Nanobody design against the bacterial nucleoid-associated protein E2P07_02545

The starting design is a nanobody modelled against a largely helical face of the nucleoid-associated protein E2P07_02545. All structures and effects here are computational predictions, not measurements.

Target: MQTKNLQQLMKQAQKMQEKLESQMVDLRIEASSGGGMVQVSMDGKKELLSMVIDPESVDPDDLEMLQDLILAAVNEAGRKVDAALSDHLGGMTQGLLGH

Starting nanobody: QVQLQESGGGLVAAGGSLRLSCAASGNTFFILVTGWYRQAPGKERELVASIDADGDTDYADSVKGRFTISRDNAKNTVYLAMASLKPEDTAVYYCAAIKLGPGGGSLSDYNLFAYWGQGTQVTVSS

Predicted structure:
């Protein structure tokens, strides 16, 4: 019963996943773009918690620039969350990606 | 997208030792647990040893005290050191790893994915 044997290892992985998930709720990551014109915060589940936009960075005739700055900040926060989760996991897989 | 390659199998006399290696390549990010399985002729594949991302290990009763699983993060490799080998340890040994990865449309919906190596033969002569 191949699936029965794999389930033993899967059970251990699920236990690790539960530990990781409980730590993700407490993770707080900040990122910015445009030299601080857009600032965001994000938790370990990649939910945005806050966004602050400098009013002086907004040109009502160029909303595409603001949109680009928001995308950059949010995407950077997401990359930082991934890095933080990677550092927590440690282990053999980090050697290929963490450098 | 993870490839596992076992090595280190072979023929050894009873009482001898071998060290198996499981080298991981590809997208090895977020591997949560790696295990060694074995399958003897006419028997089902069984979990022999496991090591998780925290370094915690577990062993089948039949190998406790004789086998040691370990990990070298710099080489992306998990090892199984086998000592005091017995003819009943004769089997094909497989490396398996469980990886956490995105599975759905939500960032909070991570899934577990399993990967297997091709196996390496260990034969213990009496």
């Amino acid at each position: 019963m191949q699936t029965k044997n794999l389930q033993q290892l899967m059970k251990q992985a699920q236990k690790m996943q539960e530990k990781l998930e409980s730590q993700m709720v407490d993770l707080r990551i900040e990122a910015s773009s445009g030299g601080g014109m857009v600032q965001v915060s994000m938790d370990g589940k990649k939910e945005l918690l806050s966004m602050v936009i400098d009013p002086e960075s907004v040109d009502p005739d160029d909303l595409e620039m603001l949109q680009d700055l928001i995308l950059a900040a949010v995407n950077e926060a997401g990359r930082k969350v991934d890095a933080a989760l990677s550092d927590h996991l440690g282990g053999m897989t980090q050697g290929l990606l963490g450098h | 997208q993870v490839q596992l390659q076992e090595s280190g199998g072979g023929l050894v006399a009873a009482g001898g030792s071998l060290r198996l290696s499981c080298a991981a390549s590809g997208n090895t990010f977020f591997i949560l647990v790696t295990g060694w399985y074995r399958q003897a002729p006419g028997k089902e594949r069984e979990l022999v040893a496991s090591i998780d991302a925290d370094g915690d290990t577990d062993y089948a009763d039949s190998v406790k005290g004789r086998f040691t699983i370990s990990r070298d993060n710099a080489k992306n490799t998990v090892y199984l050191a086998m000592a005091s080998l017995k003819p009943e340890d004769t089997a094909v040994y497989y490396c398996a790893a469980i990886k956490l990865g995105p599975g759905g449309g939500s960032l909070s919906d991570y899934n577990l994915f399993a990967y297997w190596g091709q196996g390496t033969q260990v034969t213990v002569s009496s």

Numbering is sequential along each chain. The binder's L32, V33, I98 and L112 cover the target's first helix from L9 to Q17, while its framework reaches the target's N5, L6 and Q8. The binder's F29 and F30 lie near the target's L85, S86 and L89. Every mutation is made in the parent, the best design so far.

What do I31S and D58S do? The binder's I31 grazes the target's M92 and T93, and its D58 grazes Q12. Predicted binding is about the same, so the parent stays. The pose shifts and neither serine keeps a steady contact, suggesting that the old side chains contribute little here.

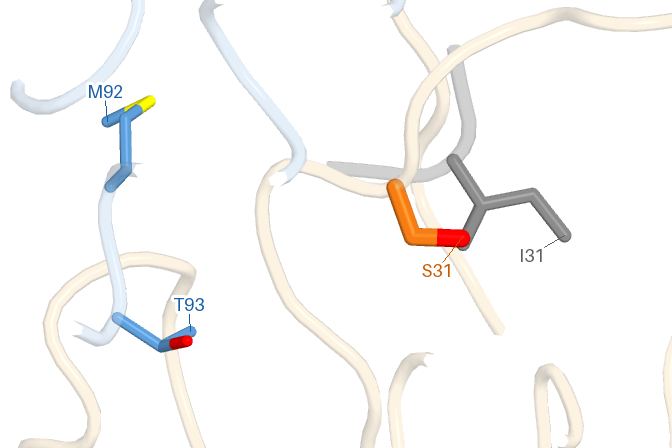
I31S near the target's M92 and T93, with the old side chain gray, the new one orange and target residues blue. Only one of the repeated predictions is pictured each time, with dashes for its possible hydrogen bonds; only those that persist from model to model count as bonds in the text.

How do F29Y and A96V fare? F29 rests against the target's S86 and L97, and A96 just reaches L9. The modelled interaction is no stronger or weaker, and neither is kept. In a shifted pose, Y29 only brushes S86 while V96 packs against L9, so gains and losses may cancel.

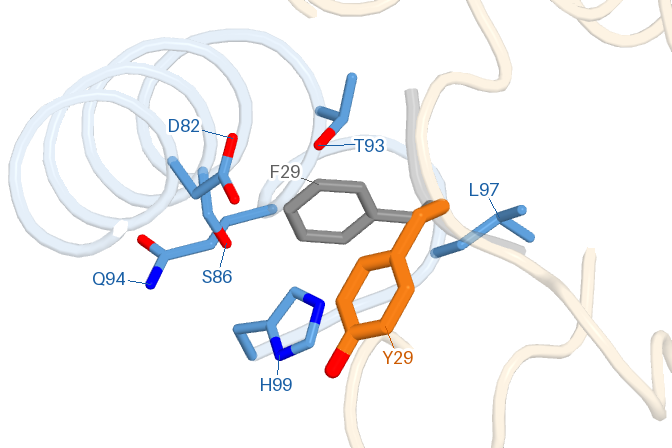
F29Y with the target's S86, L97 and nearby residues.

What happens with S106V and N111R, at CDR3 positions with no steady target contact? The pair is predicted to stabilize the complex, giving a new parent. The pose shifts, and V106 packs against the target's N75, G78 and R79 while its backbone hydrogen-bonds to K46. The binder's Y110 also gains a hydrogen bond to the target's D82. Valine's branched nonpolar side chain plausibly seats the loop, though R111, still without steady contact, could help indirectly.

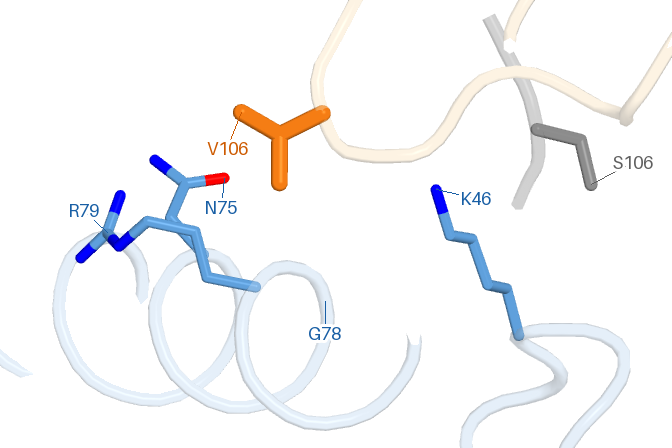
S106V with the target's K46, N75, G78 and R79, the old binder laid onto the new pose.

What follows from F30N and A114I? F30 covers the target's L85, S86 and L89, while A114 skims L6 and M10. Predicted stability hardly moves, and the parent stands. N30 hydrogen-bonds to S86 and still touches L89, and I114 packs on L6. The polar bond may make up for the lost ring.

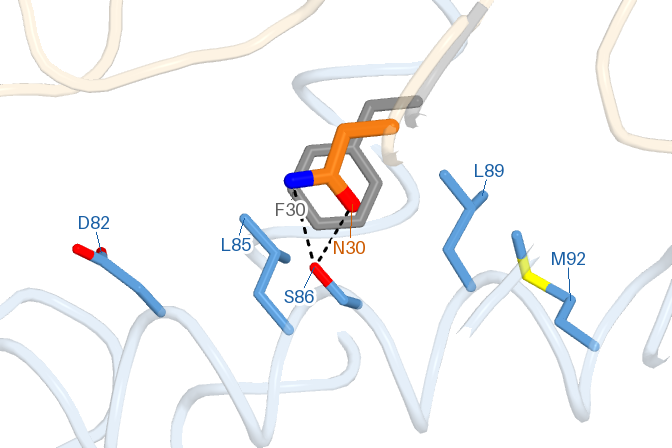
F30N with the target's L85, S86 and L89.

How does the complex respond to D54A and G101S? D54 forms a salt bridge with the target's K19, touches L97 and hydrogen-bonds to the backbone of G98; G101 has no steady partner. Expected binding is similar, leaving the parent in place. A54 only brushes the target's M16, M92 and L96, and S101 finds no lasting contact. The salt bridge seems dispensable, perhaps because water competes for both charges.

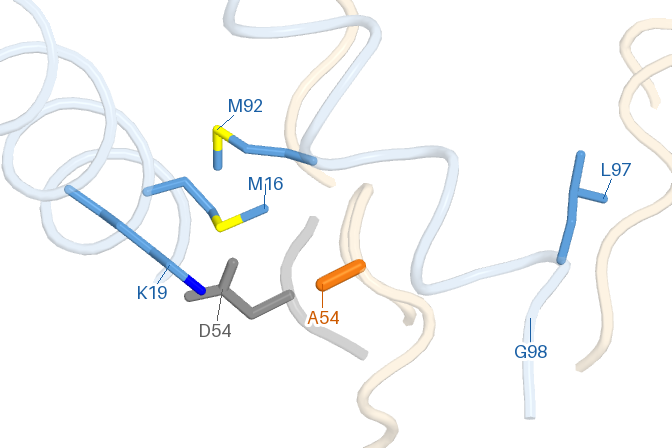
D54A with the target's M16, K19, M92, L97 and G98.

What about F29E and S50G? F29 lies against the target's S86, and S50 hydrogen-bonds to Q12. This is a far poorer predicted binder and is dropped. No reliable pose emerges. Glycine removes a hydrogen-bonding hydroxyl and glutamate adds a charge, but the cause cannot be pinned on either.

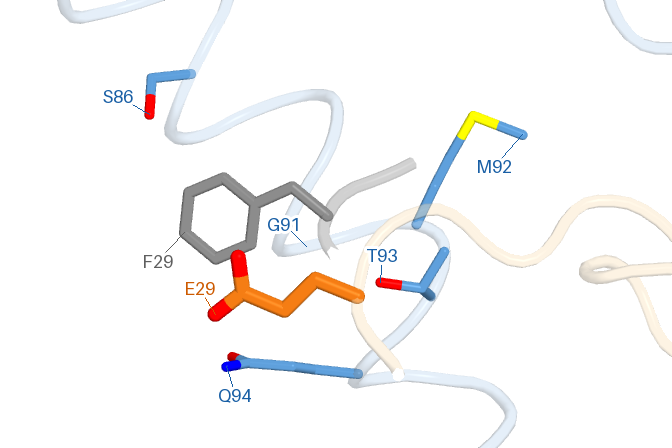
F29E with the target's S86 and G91 through Q94.

Do I31G and I98L make a difference? I31 now has no steady contact, whereas I98 sits on the target's L9, M10 and A13. The modelled interaction stays level, and the parent is retained. G31 also lacks a partner, and L98 meets the same residues as isoleucine, as expected of a similar nonpolar side chain.

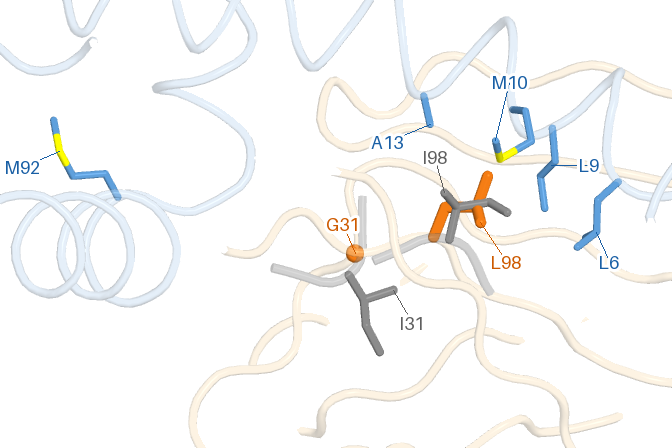
I98L and I31G with the target's L6, L9, M10, A13 and M92.

And F30M with I98F? F30 packs against the target's L85, S86 and L89, and I98 against L9, M10 and A13. Predicted binding is essentially unchanged, so neither carries forward. M30 keeps both leucines and F98 additionally reaches L6, but the binder's L32 and L112 lose some packing. Extra bulk may simply displace neighboring contacts.

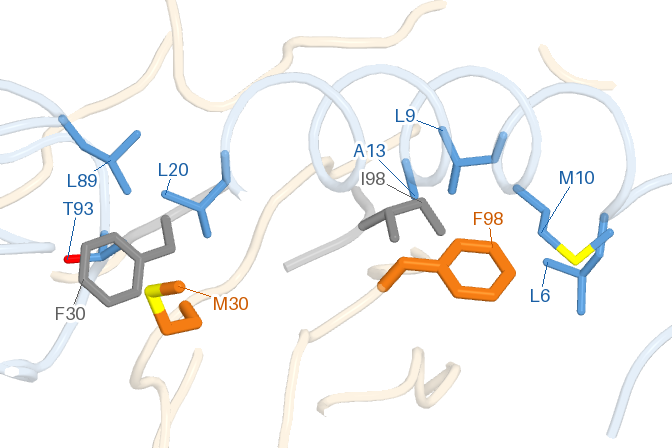
I98F and F30M with the target's L6, L9, M10, A13 and L89.

Where do L112R and A114F lead? L112 spans the target's M10, A13, Q14 and Q17, and A114 grazes L6 and M10. They are predicted to destabilize the complex and are discarded. F114 packs on L6, L9 and M10, but R112 holds no steady contact, the pose shifts and the binder's V106 loses its bond to K46. A charged side chain probably suits leucine's site poorly, though the new ring could also disturb the loop.

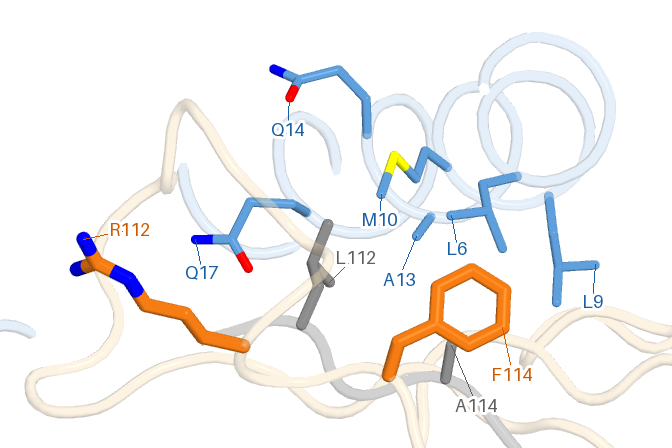
A114F and L112R with the target's L6, L9, M10, A13, Q14 and Q17.

What if F30N, D54A and G101S come together? In the parent, F30 covers the target's L85, S86 and L89, D54 contacts K19, L97 and G98, and G101 has no steady partner. The modelled interaction gets stronger, and this becomes the parent. N30 hydrogen-bonds to S86 and packs on L89, A54 skims M16 and M92, and S101 remains free. Each appeared in an earlier neutral trial, and the contacts do not explain why the combination helps.

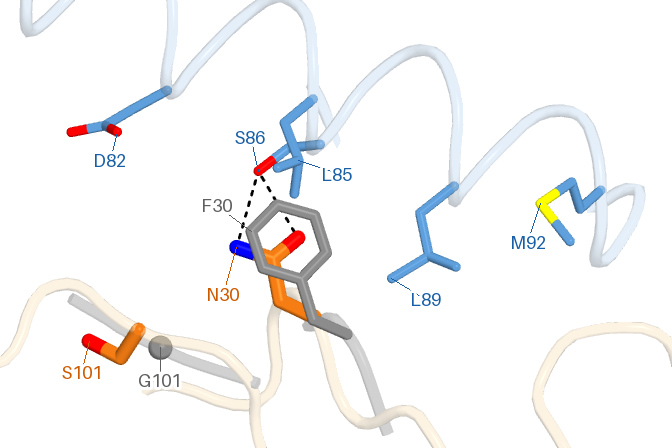
F30N and G101S with the target's D82, L85, S86, L89 and M92.

What comes of S50W and A96Y? S50 hydrogen-bonds to the target's Q12, and A96 lightly touches L6 and L9. The result is expected to be a weaker binder and is set aside. W50 packs on L9 and Q12 without serine's bond, Y96 gains little, and the binder's L47 loses the target's Q8. The rings may be too bulky here.

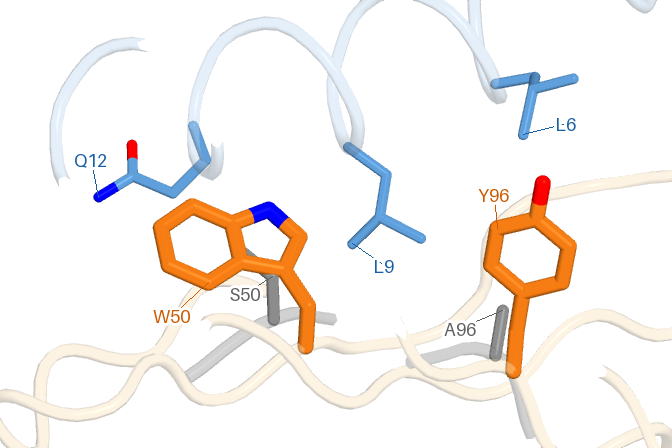
S50W and A96Y with the target's L6, L9 and Q12.

How do I31A and L112V compare with the parent? I31 brushes the target's L89, while L112 packs against M10, A13 and Q14. The modelled interaction gets weaker, so the parent stays. A31 remains marginal, and V112 keeps only M10. Since position 31 has tolerated smaller residues, valine's shorter reach is the likelier cause.

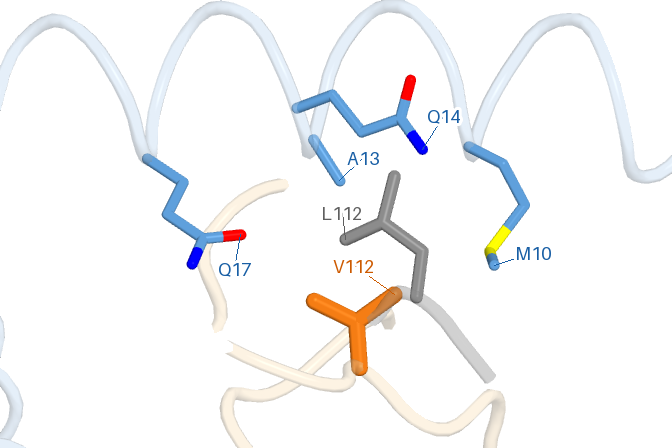
L112V with the target's M10, A13, Q14 and Q17.

What is the effect of N30L, L32I and G35Y? N30 hydrogen-bonds to the target's S86 and touches L89, L32 bridges A13, M16, Q17 and L89, and G35 grazes L9. Together they are predicted to destabilize the complex severely and are dropped. There is no dependable pose to inspect. A lost hydrogen bond, altered branching at 32 or crowding by tyrosine could each contribute.

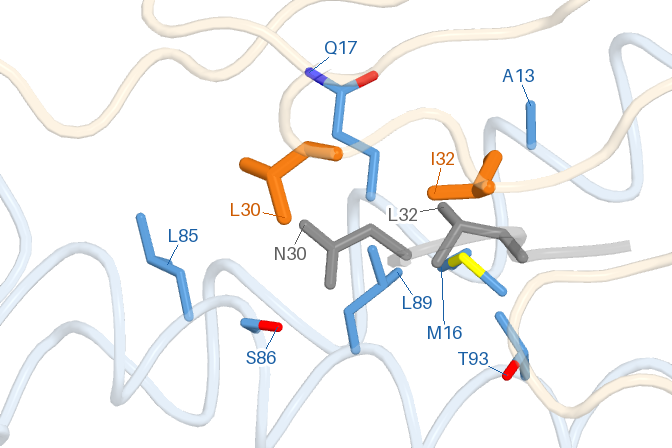
L32I and N30L with the target's A13, M16, Q17, S86 and L89.

What do F29S and F113P bring? F29 now only skims the target's S86, and F113 has no steady contact. This is a better predicted binder and becomes the parent. Neither new residue holds the target, but the binder's A53 gains packing on M16, its D58 hydrogen-bonds to Q12 and its R71 to the backbone of T93. The benefit looks indirect, perhaps through proline restraining CDR3 or serine letting CDR1 settle.

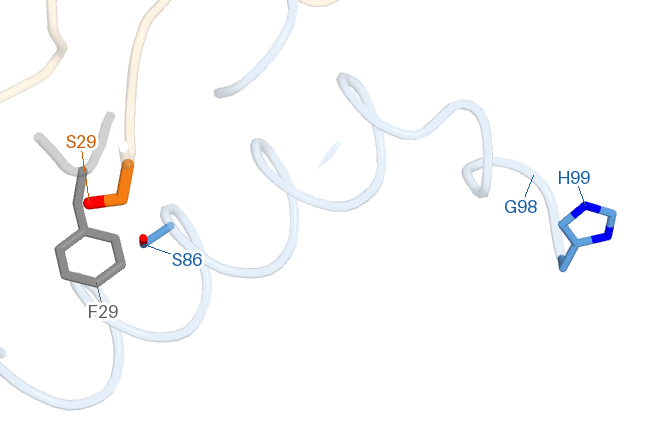
F29S with the target's S86, G98 and H99.

How do A53I and P102R play out? A53 packs on the target's M16, and P102 on D82. The modelled interaction gets much weaker, and neither is kept. I53 adds contact with L89 and R102 forms a salt bridge with D82, yet the binder's L32 loses A13 and its L47 loses L9. Isoleucine may crowd the interface, or the loop may need proline's rigidity.

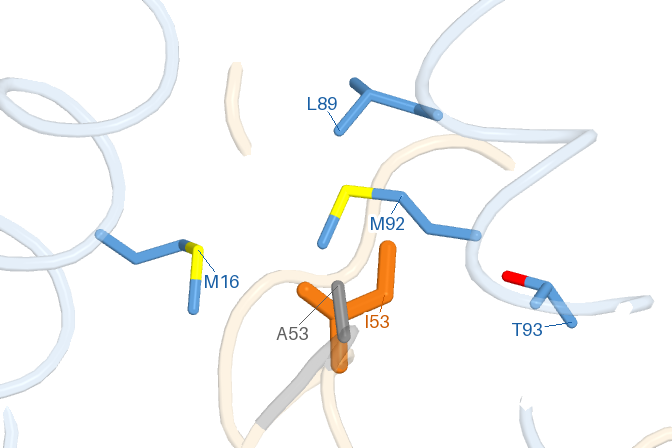
A53I with the target's M16, L89, M92 and T93.

What about L32Y with A96V? L32 fits against the target's A13, M16 and L89, and A96 just reaches L9. The design is expected to be a far weaker binder and is discarded. No trustworthy pose results. A96V was tolerated in an earlier parent, so suspicion falls on tyrosine, probably too large and polar for this site.

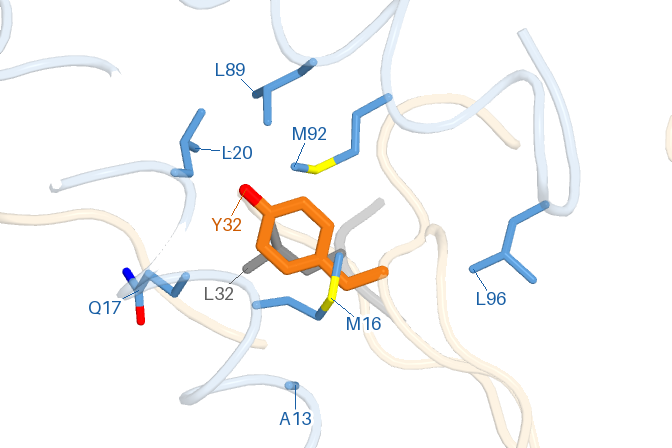
L32Y with the target's A13, M16, L89 and neighboring residues.

What happens with N30F, L32M and L112Q? N30 hydrogen-bonds to the target's S86, L32 touches A13, M16 and L89, and L112 rests on M10 and Q14. Predicted binding is much weaker, and the parent is retained. F30 packs on S86 and L89 without the bond, M32 trades A13 for Q17, and Q112 hydrogen-bonds to Q17 but gives up leucine's packing. Poorer nonpolar fit is a plausible cause, though no mutation is isolated.

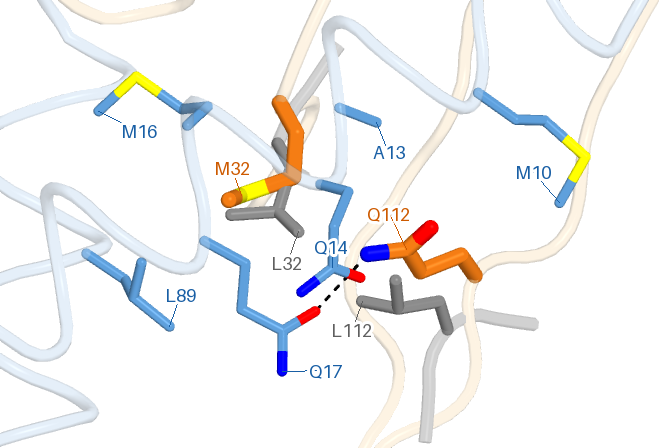
L32M and L112Q with the target's M10, A13, Q14, M16, Q17 and L89.

The best design overall carries F29S, F30N, D54A, G101S, S106V, N111R and F113P. It is a far better predicted binder than the start, with a confidently modelled interface.

Final nanobody: QVQLQESGGGLVAAGGSLRLSCAASGNTSNILVTGWYRQAPGKERELVASIDAAGDTDYADSVKGRFTISRDNAKNTVYLAMASLKPEDTAVYYCAAIKLSPGGGVLSDYRLPAYWGQGTQVTVSS

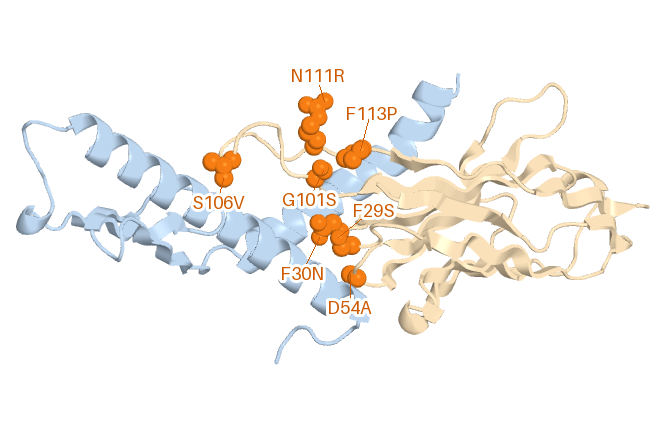
The final complex, with the target pale blue, the binder pale orange and side chains that differ from the start as orange spheres.

The predictions favor well-fitted nonpolar cover for the target's L6, L9, M10, A13, M16 and L89. On the binder, that means leucine at 32 and 112, where every replacement came in a poorer design, and a hydrophobic residue at 98, where isoleucine, leucine and phenylalanine all serve. Valine at 106 appears to suit the patch around the target's N75 and G78.

Around this core, the models favor hydrogen bonds from the binder's Y37 to N5, S50 to Q12, N30 to S86 and Y110 to D82. Binder positions 31 and 54 can be small, and serine at 29 with proline at 113 works without direct contact. The predictions argue against added bulk at binder positions 32, 35, 50 and 53, glycine at 50, and charge at 29, 102 and 112, although each was tried only alongside other mutations. A new salt bridge or extra packing is no guarantee of stronger predicted binding.